The starting design is a 92-residue minibinder modelled against an M67 family peptidase from Chloroflexota, or possibly one domain of it.

Target sequence: MNIRSSRKLTISSKQIEEMRRHVEDCYPEEGCGILGGFNDRVEWVIPVTNMLHSATRFRMDPQEQVDAFFKIEEAGGKLIGIYHSHPSGPEIPSDSDVRASALPEAIHIIWNPLDEDWKFQAYWIDPAMGFVPVEISVHGP

Starting binder sequence: GRRRDDDDDDFLRRFDDDELSEDLEEYIEELMKDMPEEVKEIVEFMISQAAGDGDLNPEELLEFVLEILEAFAKRGYFPPDVVVLDVVDELQ

Folding the sequences together gives this model.
Amino acid sequence: MNIRSSRKLTISSKQIEEMRRHVEDCYPEEGCGILGGFNDRVEWVIPVTNMLHSATRFRMDPQEQVDAFFKIEEAGGKLIGIYHSHPSGPEIPSDSDVRASALPEAIHIIWNPLDEDWKFQAYWIDPAMGFVPVEISVHGP
Amino acid sequence: GRRRDDDDDDFLRRFDDDELSEDLEEYIEELMKDMPEEVKEIVEFMISQAAGDGDLNPEELLEFVLEILEAFAKRGYFPPDVVVLDVVDELQ
Repeated sequence: MNIRSSRKLTISSKQIEEMRRHVEDCYPEEGCGILGGFNDRVEWVIPVTNMLHSATRFRMDPQEQVDAFFKIEEAGGKLIGIYHSHPSGPEIPSDSDVRASALPEAIHIIWNPLDEDWKFQAYWIDPAMGFVPVEISVHGP
Repeated sequence: GRRRDDDDDDFLRRFDDDELSEDLEEYIEELMKDMPEEVKEIVEFMISQAAGDGDLNPEELLEFVLEILEAFAKRGYFPPDVVVLDVVDELQ
């Protein structure tokens, strides 16, 4: 609990751009993917196919999800979160995202289009507490 | 139209057909009992994300779960023959 108040998610500009390009290319469908890394630092962004091809929901392709997990593990990292987009909003996790979370402390990044650009917010989700914004620390490539 | 049984949105929270969901959950837990705990958590996370979406009927959810488990079995986390045959036989 108090570790969240003292922690930031560290992510590079390159990793942010990788997610942005992917969710932009998926628009108007929800894009999604997996985040790998070490504790609170993202080291891998792995796009995953949204098998629903839907603008309002996502479901990661099961084979790609497992392949991403093993790619991360074989590189010595951990699955630390996921990202997806909400083409029409909202900017927060859905009720189903909160209820479905079984990986405590996992980071959820939500992407939204804003006019001719994209923005994102990060959250951690706890089934008992709901969602809490996570501070982002960005570093260069 | 499409049934919205998954409007309850959580495979682990039990559907209106609680007996089927309990049997499946127990079977999956038994299959995973020899996996490292951190792998079990990841598999449960993958299943929960799909179930939380709310649009899968029980059969579709099971098929999705089986794809996840089969992918792990190819990596040596289950006895592949036992898992695939037992679950498929139960569904057919």

All structures and effects described here are computed, and none rests on measurement.

The binder docks through its second and third helices. On the second, I42, F45 and M46 cover a largely hydrophobic target surface that includes V66, F69, L79, I82 and L103. On the third, F64, I68, A71 and F72 lie along the target helix running from P62 to F70. Binder D53 and D55 form salt bridges with target R59 and R57, respectively. Mutated positions always belong to the binder, and each round is compared with the current lead, initially this design.

## Round 1

The F45->W/Q49->N/D55->T variant is predicted to be less able to bind the target. Tryptophan keeps target I82 and L103 and also reaches L79 and A102, while N49 only grazes target A100. T55 cannot form the salt bridge to target R57, a loss that may outweigh the larger ring's added contact.

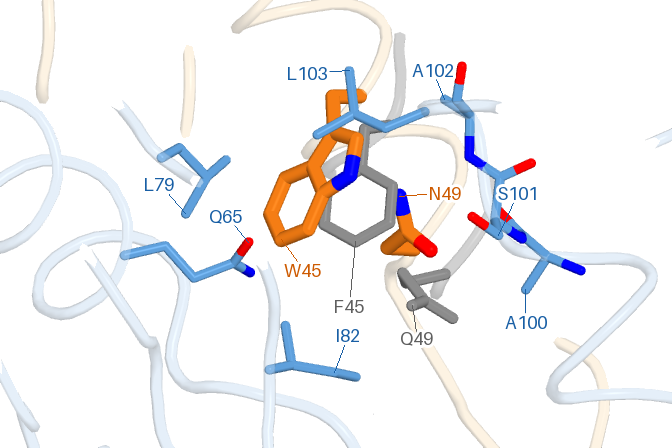
F45->W and Q49->N near target L79, I82, A100 and L103, with old side chains gray, new ones orange and target residues blue. Here and below, any dashes link polar atoms that lie close in one sampled model; the text follows the consensus of the predictions, so the two can differ.

## Round 2

The computed outcome of E44->L/D53->W/F64->V is essentially no change in target engagement. Position 44 stays peripheral, W53 gives up the salt bridge to target R59, and V64 loses target M51 and R59. New backbone hydrogen bonds, from binder M46 to target Q65 and binder Q49 to target M60, may compensate.

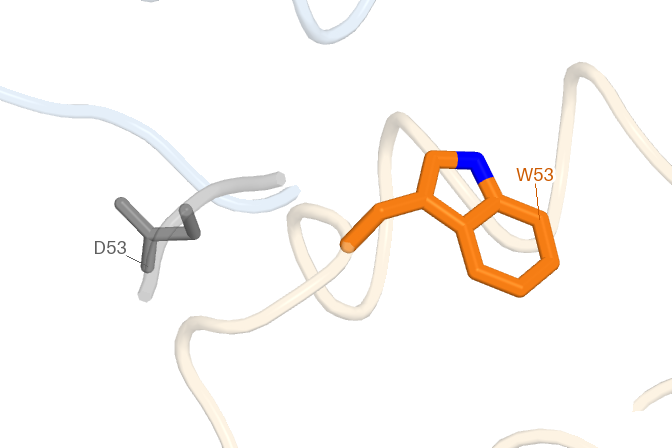
D53->W, with the old binder laid onto the new pose and no target residue close enough to draw.

## Round 3

Judged against the current lead, D8->M/E38->F/A71->S confers diminished predicted binding. Position 8 has no stable target contact either way. F38 trades a salt bridge with target K78 for packing against F70 and E73, and S71 adds a hydrogen bond to target Q63. These gains may not repay the lost charge pair and binder F72's lost contact with target V66.

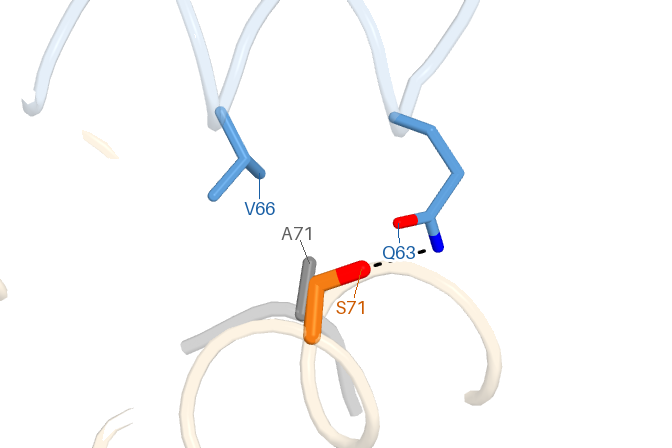
A71->S beside target Q63 and V66.

## Round 4

The D55->Y/F72->Y variant's modelled engagement with the target fades. Y55 still lies against target R57 but has no charge to pair with it. Y72 keeps target V66 and F70 and loses F69, perhaps because a hydroxyl suits this hydrophobic patch poorly.

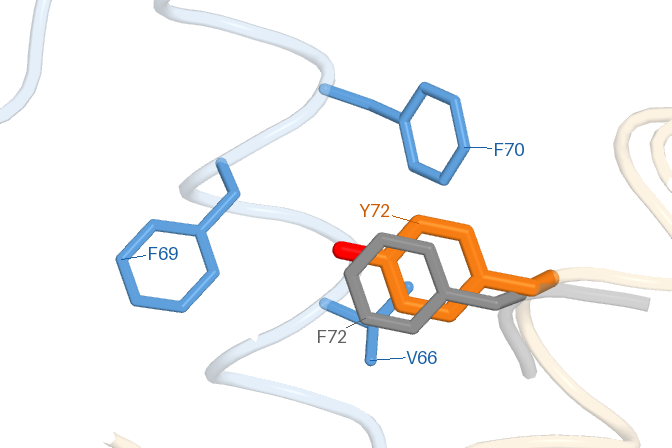
F72->Y beside target V66, F69 and F70.

## Round 5

Here G52->E/I68->V lowers predicted binding. Glycine only brushes the target, whereas E52 rests against target R99 and A100 and forms a salt bridge with R99. The shorter V68 nearly loses target P62, which is the more evident cost.

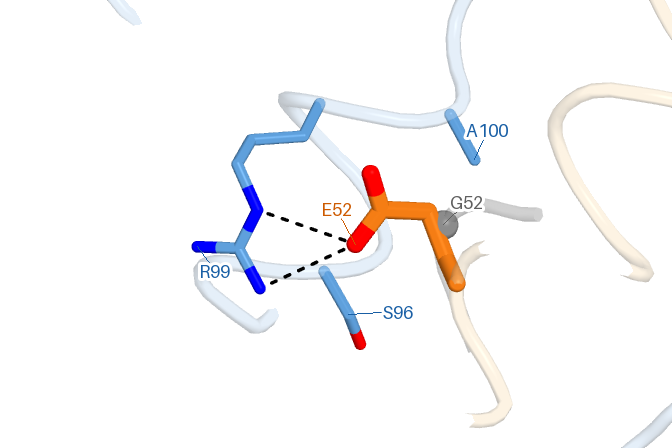
G52->E near target S96, R99 and A100.

## Round 6

On this prediction, E44->V/S48->T/E67->N makes binding weaker. Position 44 still skims target A102 and T48 keeps target A100, but N67 loses target P62. That loss may contribute, as may placing two beta-branched residues, which favor helices less, in the binder's second helix.

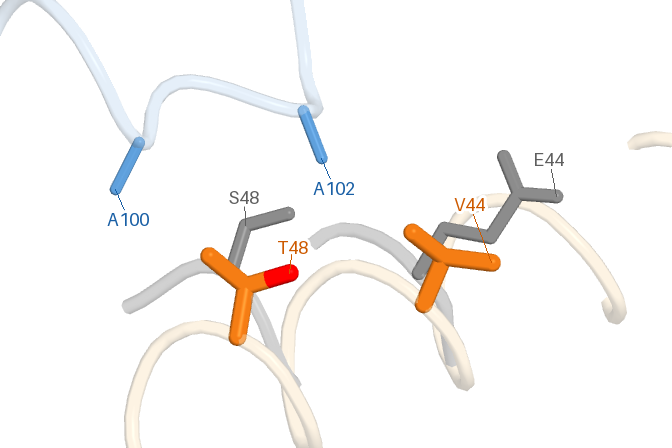
S48->T and E44->V beside target A100 and A102.

## Round 7

The R2->Q/E38->M/L56->M variant is expected to bind the target less well. Position 2 makes no lasting contact, and M56 meets target R59 as leucine does. M38 gains target F69 and removes a like-charge approach to E73, but forfeits the salt bridge to K78. As in round 3, the acid may be worth more than a hydrophobic replacement.

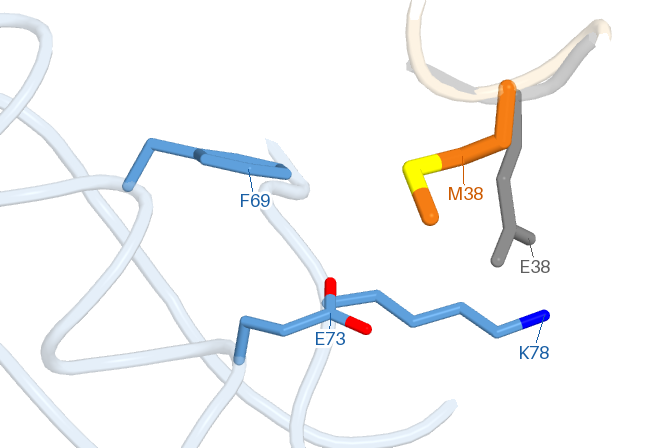
E38->M near target F69, E73 and K78.

## Round 8

The computed outcome of I42->L/F45->Y is an improvement in target engagement. L42 keeps target F69 and exchanges L79 and L103 for Q65. Y45 retains target I82 and L103 and adds A100. Binder E38 and V39 now meet target F69 as binder F72 leaves it, and binder M46 reaches target P62.

The second helix appears to seat better, although neither mutation can be credited alone. Both are carried forward. In this new lead, binder Q49 hydrogen bonds to the backbone of target F58, and binder D55 pairs with target R57 and R59.

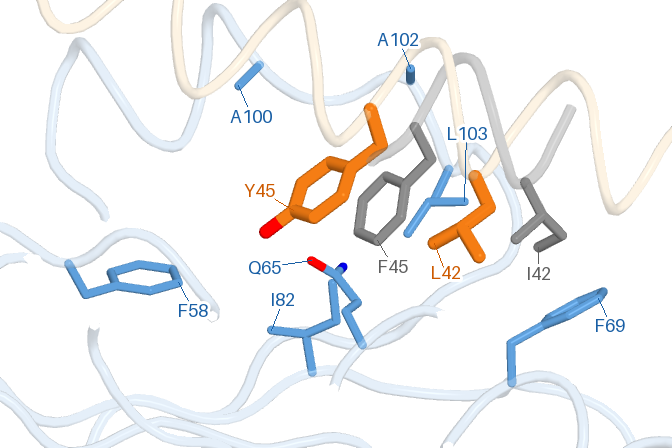
F45->Y and I42->L among target Q65, F69, I82, A100 and L103.

## Round 9

Compared with the current lead, A50->R/F72->K greatly diminishes predicted binding. The variant cannot be placed reliably, so its contacts are unknown. In the lead, A50 sits against target R59 and F72 against target V66 and F70. Positive charges beside an arginine and on a hydrophobic patch are both plausible causes.

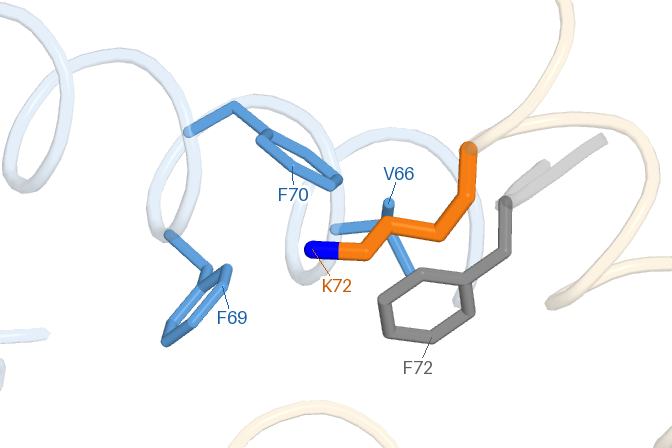
F72->K near target V66, F69 and F70, with the variant laid onto the earlier design's pose.

## Round 10

The E38->R/Y45->A/A71->E variant's modelled engagement falls sharply. R38 gains a salt bridge to target E73, but A45 loses target I82 and A100, and E71 brings negative charge close to target D67. Binder Q49 also loses its hydrogen bond to target F58. Removing the ring and adding repulsion probably both cost.

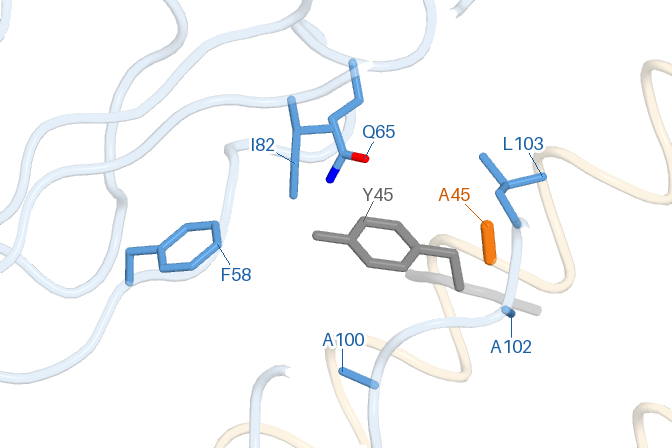
Y45->A near target I82, A100, A102 and L103.

## Round 11

Here G52->N/A71->R/F72->L lowers predicted binding substantially. N52 makes only glancing contact, and R71 gains a salt bridge to target D67. L72 keeps target F70 but loses V66, while binder F64 and E67 lose target M51 and P62, respectively. The third helix seems to fit less closely despite the new charge pair.

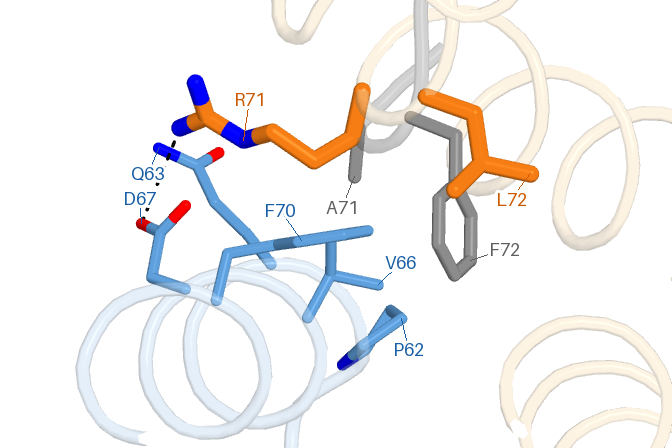
A71->R and F72->L beside target Q63, V66, D67 and F70.

## Round 12

On this prediction, E44->F/Y45->T makes binding much weaker. F44 loses the glutamate's contact with target A102. T45 touches target A102 and L103 but, like alanine, misses I82 and A100. The hydrogen bond from binder Q49 to target F58 again disappears, suggesting that the ring at 45 supports neighboring contacts.

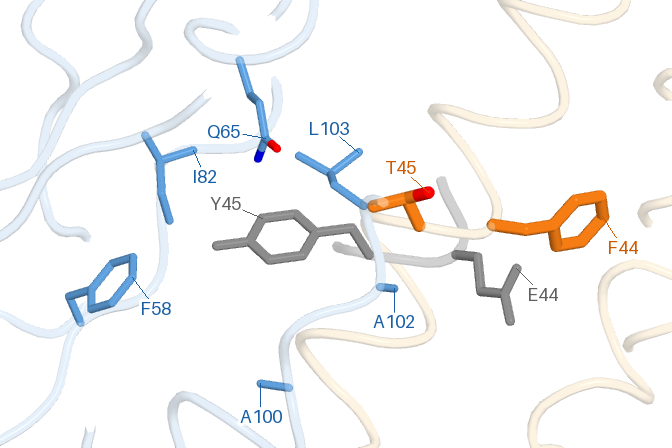
Y45->T and E44->F near target I82, A100, A102 and L103.

## Round 13

The M46->I/D55->E/R75->H variant is predicted to be far less able to bind. I46 keeps target Q65 but loses P62 and V66. E55, although still acidic, forms no salt bridge with target R57 or R59. H75 stays against target F70 and replaces salt bridges to target D67 and E74 with a hydrogen bond to D67. The cost could lie at any of these positions.

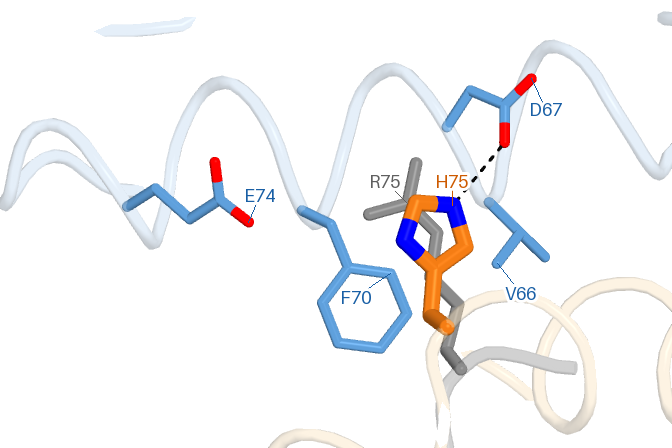
R75->H near target D67, F70 and E74.

## Round 14

The computed outcome of M46->I/F64->V is a loss of engagement. I46 again misses target V66, suggesting that methionine's flexible length fits better. V64 keeps target P62 but loses M51 and R59. Since F64->V is also part of the neutral round 2 variant, position 46 is the stronger suspect, although the lead differs.

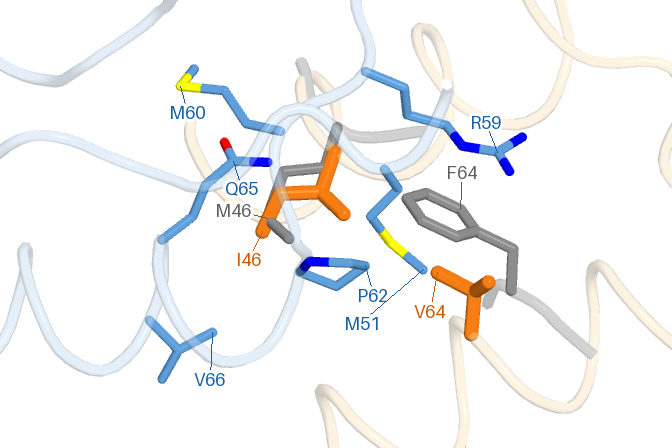
M46->I and F64->V among target M51, R59, P62, Q65 and V66.

## Round 15

Relative to the current lead, Y45->L/F72->L reduces predicted binding. L45 loses target I82 and A100, L72 loses target V66, and binder Q49 loses its hydrogen bond to target F58. Hydrophobicity alone appears insufficient without the reach of an aromatic ring at one or both positions.

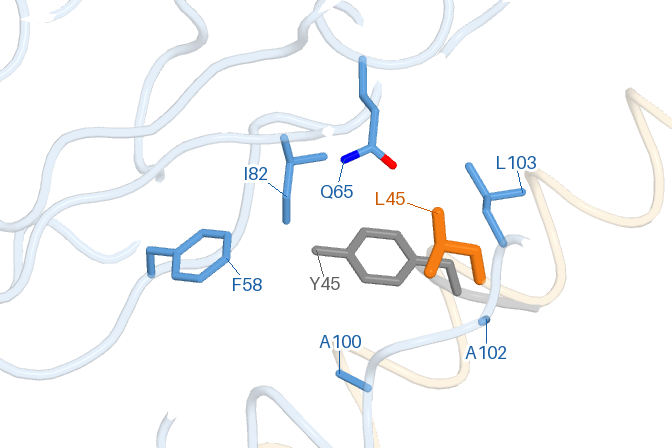
Y45->L near target I82, A100, A102 and L103.

## Round 16

The Q49->E/Y77->V variant's modelled engagement remains about steady. E49 lacks the amide that donates a hydrogen bond to the backbone of target F58, but still contacts that residue and adds A100. V77 meets target F70 as tyrosine does. Neither the hydrogen bond nor this ring appears essential, and the lead is unchanged.

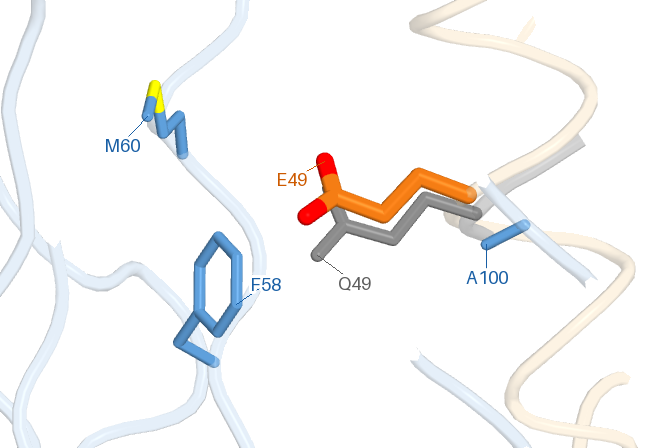
Q49->E near target F58, M60 and A100.

## Round 17

Here G52->E/D53->T/R75->H raises predicted binding. E52 again lies against target R99 and A100, forming a salt bridge with R99. T53 replaces the salt bridge to target R59 with a hydrogen bond and adds a backbone hydrogen bond to target R57. H75 hydrogen bonds to target D67 in place of arginine's salt bridges, and binder K74 gains a hydrogen bond to target Q63.

All three mutations are carried forward, with none isolated as the cause. The losses in rounds 5 and 13 may therefore stem from the mutations accompanying G52->E and R75->H there.

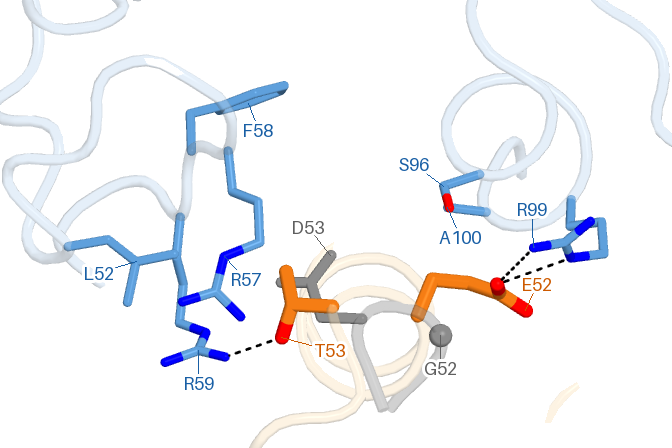
D53->T and G52->E beside target R57, R59, R99 and A100.

## Round 18

On this prediction, Y27->L/E41->Y makes binding little different. Position 27, on the binder's first helix, has no stable target contact, and Y41 rests against target P104 as glutamate does. Neither mutation is kept.

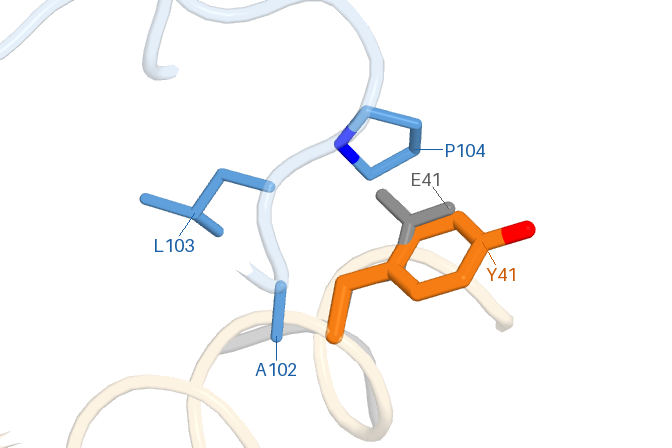
E41->Y near target A102, L103 and P104.

## What the predictions favor

The best design is the round 17 variant, carrying I42->L/F45->Y/G52->E/D53->T/R75->H. Its modelled interface is confident, and it is predicted to bind far better than the starting design.

Final binder sequence: GRRRDDDDDDFLRRFDDDELSEDLEEYIEELMKDMPEEVKELVEYMISQAAETGDLNPEELLEFVLEILEAFAKHGYFPPDVVVLDVVDELQ

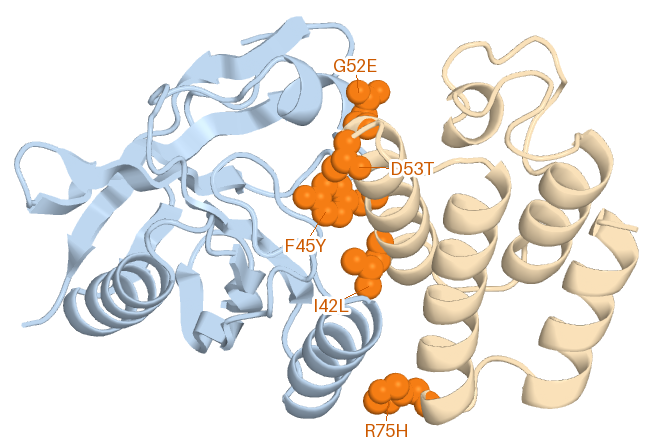
The final complex, with the target pale blue, the binder pale orange and side chains that differ from the start as orange spheres.

Because every round combines mutations, preferences at single positions are inferences. The predictions favor a hydrophobic center with leucine at binder position 42 against target F69, tyrosine at 45 against target I82 and L103, and methionine at 46 across target P62, Q65 and V66. On the third helix, they favor phenylalanine at 72 over target V66 and F70, a small alanine at 71, and continued cover of target P62.

Around this center, they favor polar side chains matched to the target's charges: binder E38 for target K78, E52 for target R99, and T53 and D55 for target R57 and R59. Histidine suffices at binder position 75, opposite target D67.

The changes to avoid are shrinking the rings at binder positions 45 and 72, placing isoleucine at 46, replacing the acids at 38 and 55, and introducing charge at 50, 71 or 72. An added salt bridge is not expected to rescue a design that loses its central packing.